# Substitutions at the interface of a CheE minibinder

The target is the chemotaxis protein CheE from Brevundimonas.

Target sequence: MSVITWVRRKSRLASLISAPGGISVGAALKAADANLAPMRQEAMAVINDRLNTLSTIRSEDGPTDARVDRVYQASSTILDAASPFDLAHVSRAAHNLCEIADSHQYGRPFDWRVVDVHVRAMSLLMSLPTDDTAARDQVLQGLYQLAHKKGIAQKA

Starting binder: MDEVERLIRLLAALAPEFPPEFAFALYRLAFLLGDYARGRVPRHEVESALRSLKRRLKRAKPSGDPREDEIIDELIDGIEDVLDEFDRRRR

This is the structural model for those sequences.
Amino acid sequence: MSVITWVRRKSRLASLISAPGGISVGAALKAADANLAPMRQEAMAVINDRLNTLSTIRSEDGPTDARVDRVYQASSTILDAASPFDLAHVSRAAHNLCEIADSHQYGRPFDWRVVDVHVRAMSLLMSLPTDDTAARDQVLQGLYQLAHKKGIAQKA
Amino acid sequence: MDEVERLIRLLAALAPEFPPEFAFALYRLAFLLGDYARGRVPRHEVESALRSLKRRLKRAKPSGDPREDEIIDELIDGIEDVLDEFDRRRR
């Protein structure tokens, strides 16, 4: 049984609740952007860790429904970590997997090949040259077609 | 819109205190809400992100520290306030 990471941390959060509300939305977002700027390497580590997790969920102990929920959680984490950096295609692929996992009907079989395809796709997107937009778009188009076959409208 | 702006400020202020994977989620939602306020993203994308973070926050409790649970509850309340406002508006 794993616990979430921040459960092991001290509660600095309580001291901050009493302070917010004194700054404009613009200043808040500017500060957030500044805090994120040095975190690209940490985001990459989170993404790679969750890609490894996605690769092994199928073979974990436990009921299918719980393991699909774990697919959703891992994919959502990848989406979040990729979103503020030049990893938009990875974020979109992760979003697609989130929607597929979220559409899962409790008690029904789950097509685990979908997870394998998304893991391979995101790994490829991470490895492609920055300027190869056509290859990235082609990868995403394939993932969107897979979601469409599952009855999930993910078009932006 | 007051609920959206309040949540943006709350997310931005609290994100540095969370572990990185949670911090990225809080920052993402803050920026997405900012884009929504500017008319740059559709409401349903924002709703999806709000529900996703709410789900993760609920699973984070109990954290083992009541003060952290109170902070998590404040974030959940802020998210629900925005979702309630969205429900009152035409989507």

All structures and outcomes here are computed predictions, not laboratory measurements.

## The second helix and the interface margins

The first mutant is P20->F/R28->K/A60->L. Binder P20 rests on target M39, and A60 grazes target I4. Binder R28 lies against target L79 and S83 and forms a salt bridge with D80. The mutant ranks far lower than the start. Yet K28 keeps arginine's partners and F20 adds target E42, so the contacts do not explain the drop.

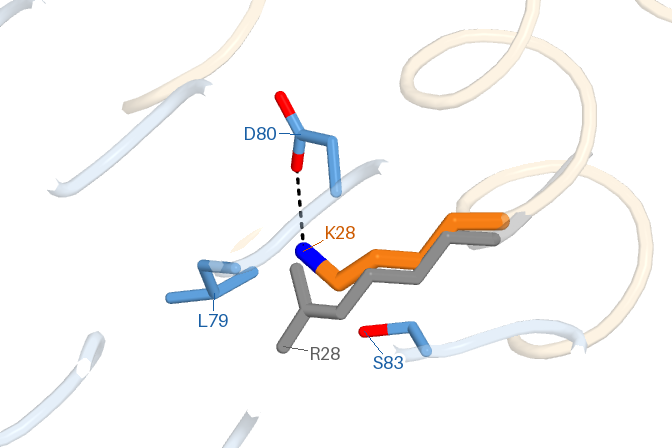
Binder R28->K beside target L79, D80 and S83, with the old side chain gray, the new one orange and target residues blue. The close-ups each come from a single predicted structure, whose polar contacts are dashed; some don't hold up in repeat predictions, and the text doesn't count them.

In L14->E/R55->E, the original residues only brush target L16 and Y72, respectively. The ranking is essentially unchanged. The binder shifts, with E14 grazing target R12 and E55 finding no lasting partner, which suggests that both positions are peripheral in this design.

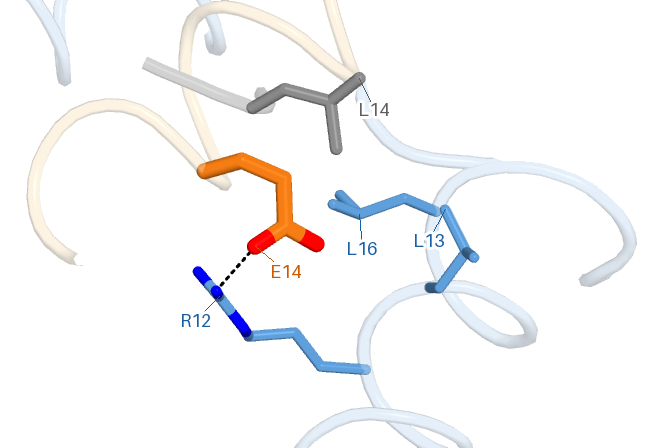
Binder L14->E near target R12, L13 and L16.

Y27->L/A60->L/E68->L replaces a tyrosine that lies on target A32 and L36 and hydrogen-bonds to N35, along with residues near target I4 and W6. By the model, this mutant is far less likely to bind. It cannot be placed reliably on CheE, so losing the tyrosine's broad ring is only a possible cause.

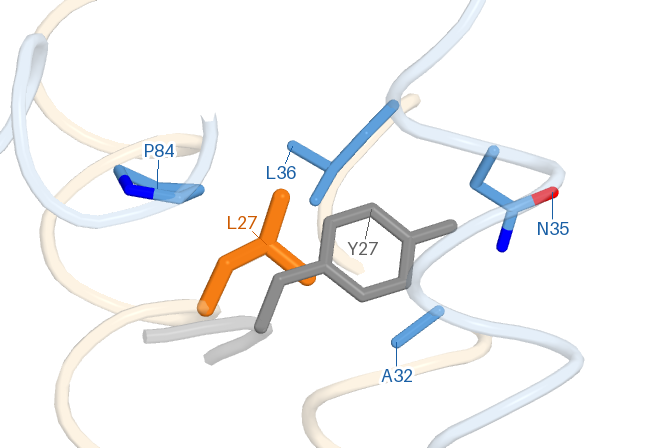
Binder Y27->L with target A32, N35, L36 and P84.

In I8->Q/F31->Y/I72->R, binder I8 originally touches target V25 and L29, F31 covers target L29, A32, D33 and L36, and I72 meets target W6. The substitutions are predicted to diminish binding sharply. In a shifted pose, Y31 hydrogen-bonds to target D33 but leaves A32, Q8 retains only target V25, and R72 disengages. Added polarity probably suits these largely nonpolar surfaces poorly.

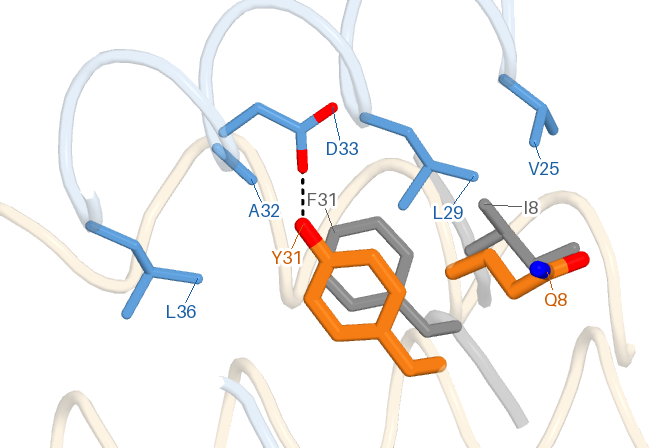
Binder F31->Y and I8->Q against target V25, L29, A32, D33 and L36.

L14->A/R59->K/D65->A alters residues that skim target L16 and Q73, plus a loop aspartate with no regular partner. The mutant ranks level with the start. The pose moves, leaving binder A14 just touching target L13 and binder R67 near the like charge of target R12. The replaced side chains apparently contribute little.

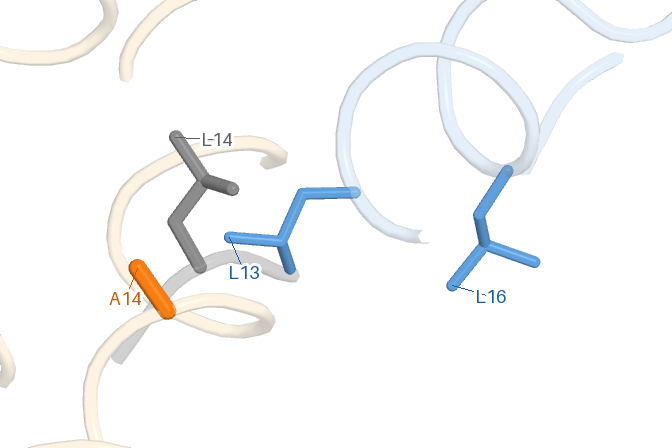
Binder L14->A near target L13 and L16.

## Binder E17 and the neighboring second helix

In E17->Y/A25->H/A30->N, the original residues contact target L16, D80 and, faintly, L29, respectively. This mutant ranks lower. Y17 moves onto target L13 and H25 hydrogen-bonds to target T77 and D80, but binder R56 loses its salt bridge to D80, and binder Y27 its hydrogen bond to target N35. The new contacts may displace more useful ones.

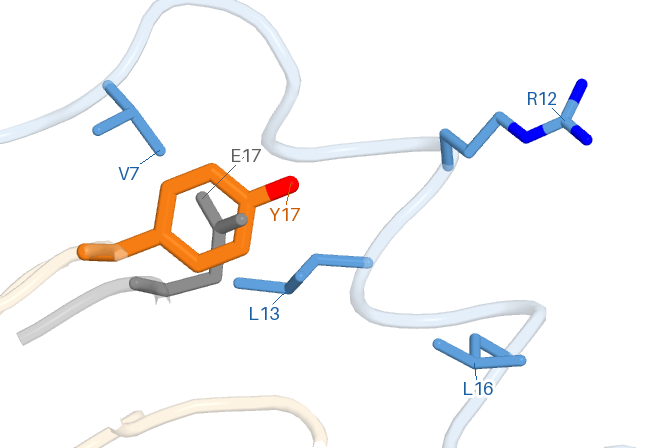
Binder E17->Y among target V7, R12, L13 and L16.

E17->F/E21->M/S52->T also replaces the glutamate on target L16. Binder E21 touches target V46 and pairs with R50, while S52 skims target Y72 and S76. Predicted binding holds steady. F17 spreads over target R12, L13 and L16, M21 meets target V46, R50 and T77, and T52 hydrogen-bonds to target Y72. These gains may offset the lost salt bridge.

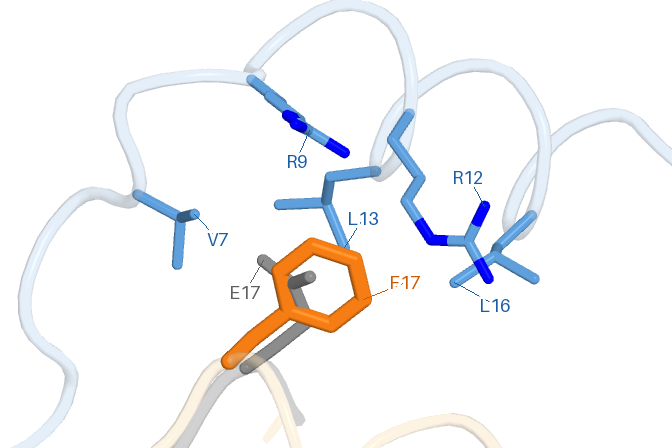
Binder E17->F among target V7, R9, R12, L13 and L16.

E17->Q/R28->A changes that same glutamate and the arginine spanning target L79, D80 and S83. The mutant is less likely to bind, by the model. Q17 rests on target L13, while A28 scarcely reaches target S83 and P84. Losing the salt bridge to target D80 is a plausible cause, though the substitutions are not tested separately.

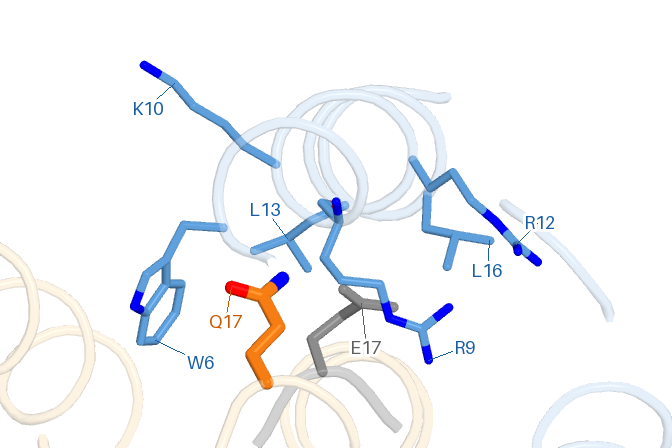
Binder E17->Q with target W6, R9, K10, R12, L13 and L16.

## The third helix and the pocket around binder F24

A13->Q/F18->M/R59->Y changes two residues without stable target contacts and an arginine that brushes target Q73. It ranks higher than the start and becomes the best design so far, with all three substitutions carried forward. Y59 lies against target Q73, Q13 grazes target L16, I17 and I23, and M18 remains unengaged. The pose shifts so that binder R55 forms a salt bridge with target D69 and binder R56 hydrogen-bonds to target T77. Better seating of the third helix may explain the gain, which cannot be assigned to one substitution.

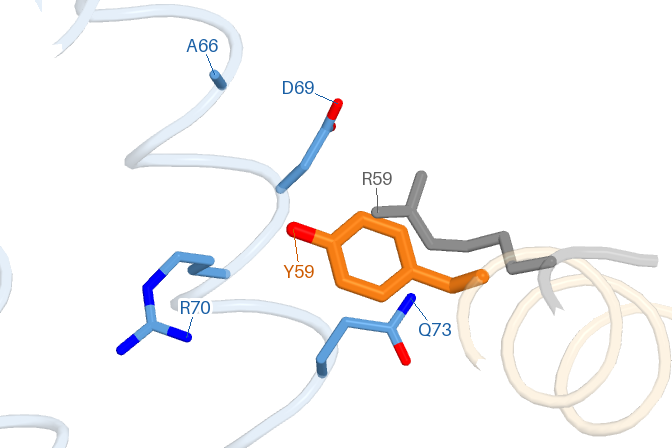
Binder R59->Y beside target A66, D69, R70 and Q73.

On this background comes A12->G/R55->L/E74->Q. Binder A12 sits on target A28, R55 lies on target Y72 and pairs with D69 and D102, and E74 touches target A14 and hydrogen-bonds to S11. The mutant ranks far lower. None of the new residues holds a target contact, and binder Y59 leaves target Q73. Leucine cannot pair with aspartates, which may matter now that R55 is engaged, and glycine may loosen the first helix.

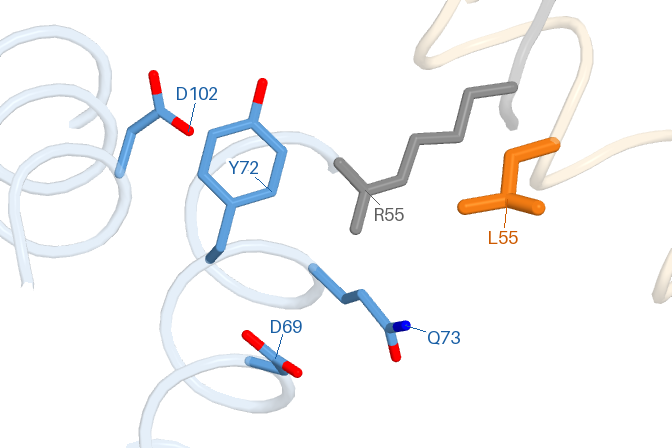
Binder R55->L with target D69, Y72, Q73 and D102.

F24->L/R55->K changes the same arginine and a phenylalanine set among target L36, M39, E42, A43, D80, A81 and F85. By the model, it is about as likely to bind as the best design so far, and it is not kept. L24 retains target M39, A43 and A81, while K55 keeps target Y72 and the D102 salt bridge. Conserving hydrophobicity at one site and charge at the other seems sufficient.

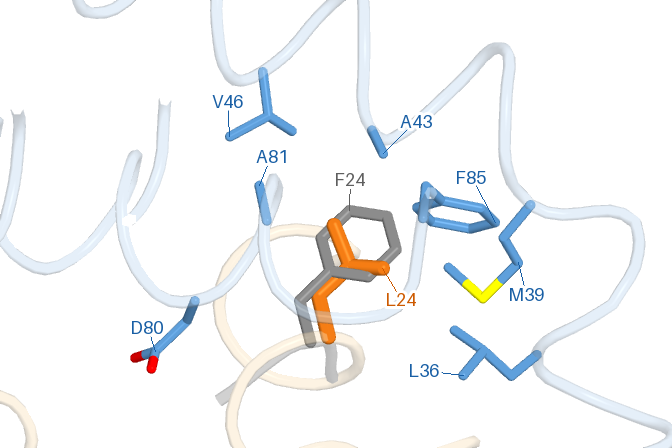
Binder F24->L among target L36, M39, A43, A81 and F85.

F24->L/S52->R combines the same pocket substitution with replacement of a serine that now hydrogen-bonds to target Y72. The pair is predicted to boost binding and is carried forward in the best design so far. L24 sits as in the previous mutant. R52 extends along target Y72, S76 and L79, hydrogen-bonds to the side chain and backbone of S76, and forms a salt bridge with D80. Since F24->L brings no gain alongside R55->K, the reach and charge of R52 are the likelier cause.

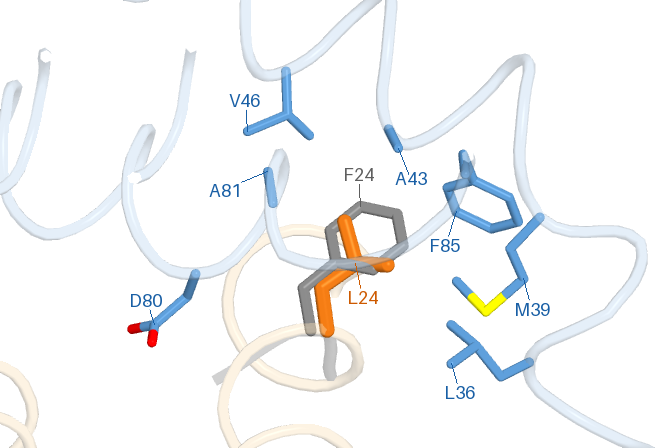
Binder F24->L with target M39, A43, V46, D80 and A81.

## Target Y72 to D80

Y59->L/I71->M replaces the tyrosine on target Q73 and an isoleucine with no consistent target contact. It ranks lower than the best design so far. L59 still touches target Q73 and M71 stays unengaged, so the contacts give no clear reason. A flat ring may fit the glutamine better, or methionine may disturb the binder's own packing.

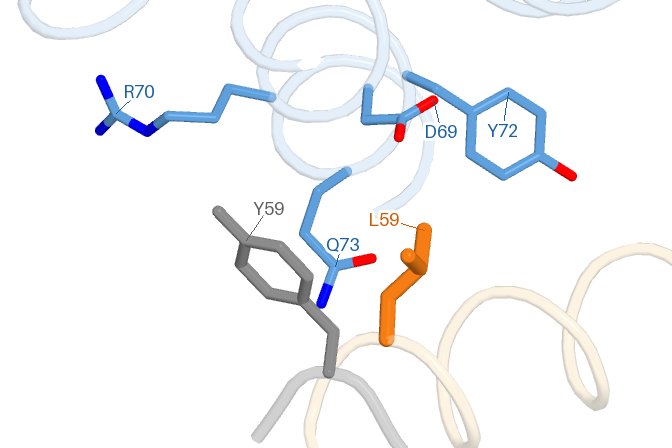
Binder Y59->L beside target D69, R70, Y72 and Q73.

In R56->K/V82->A, the arginine lies along target S76, hydrogen-bonds to T77 and pairs with D80, while the valine has no lasting target partner. The ranking hardly moves, and the mutant is not adopted. K56 keeps only the T77 hydrogen bond, and binder R52 loses some packing. The salt bridge from position 56 appears dispensable here, perhaps because binder R28 and R52 also engage target D80.

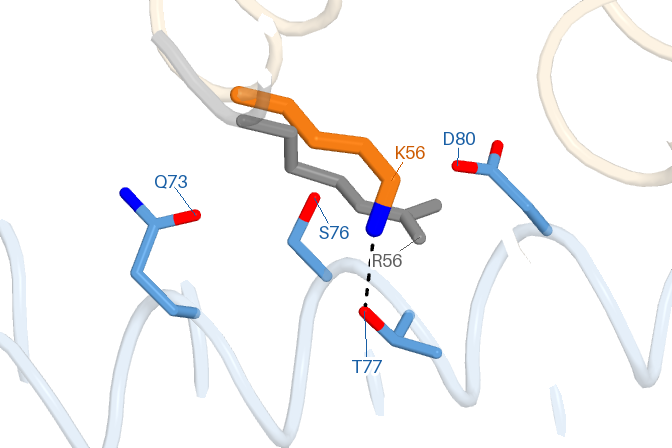
Binder R56->K near target Q73, S76, T77 and D80.

A25->M/R52->Q/E74->L alters the alanine against target D80, the arginine spanning target Y72 to D80, and a glutamate now resting on target L13. It is predicted to diminish binding greatly. M25 still meets target D80, but Q52 only brushes target Y72, and L74 target I17. Loss of the arginine's polar network is a likely contributor, although the other substitutions may share the cost.

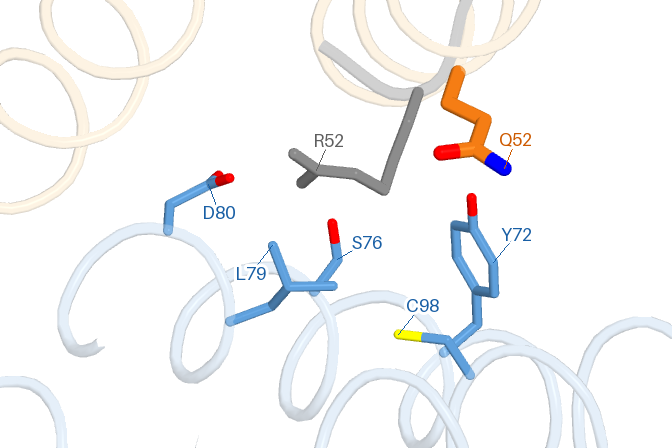
Binder R52->Q with target Y72, S76, L79, D80 and C98.

## The assembled interface

The best design overall carries A13->Q/F18->M/F24->L/S52->R/R59->Y and ranks far higher than the start.

Final binder: MDEVERLIRLLAQLAPEMPPEFALALYRLAFLLGDYARGRVPRHEVESALRRLKRRLKYAKPSGDPREDEIIDELIDGIEDVLDEFDRRRR

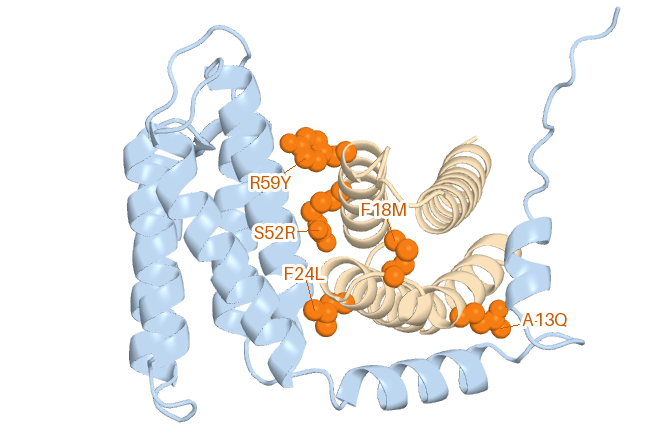
The final complex, with CheE pale blue, the binder pale orange and side chains that differ from the start as orange spheres.

The predictions favor a binder that covers CheE's nonpolar surface and brings positive charge to its aspartates. Hydrophobic binder I8 and aromatic Y27 and F31 cover target V25, L29, A32 and L36, while leucine or phenylalanine at position 24 fits against target M39, A43 and A81. Arginines at binder positions 28 and 52 engage target D80, positions 55 and 56 tolerate arginine or lysine, and tyrosine at 59 appears to suit target Q73.

Because every mutant combines substitutions, the cautions are inferences. The predictions argue against shortening or neutralizing binder R28 and R52, removing the charge of an engaged R55, adding polarity at positions 8 and 31, losing the ring at 27, or enlarging A25 beside target D80.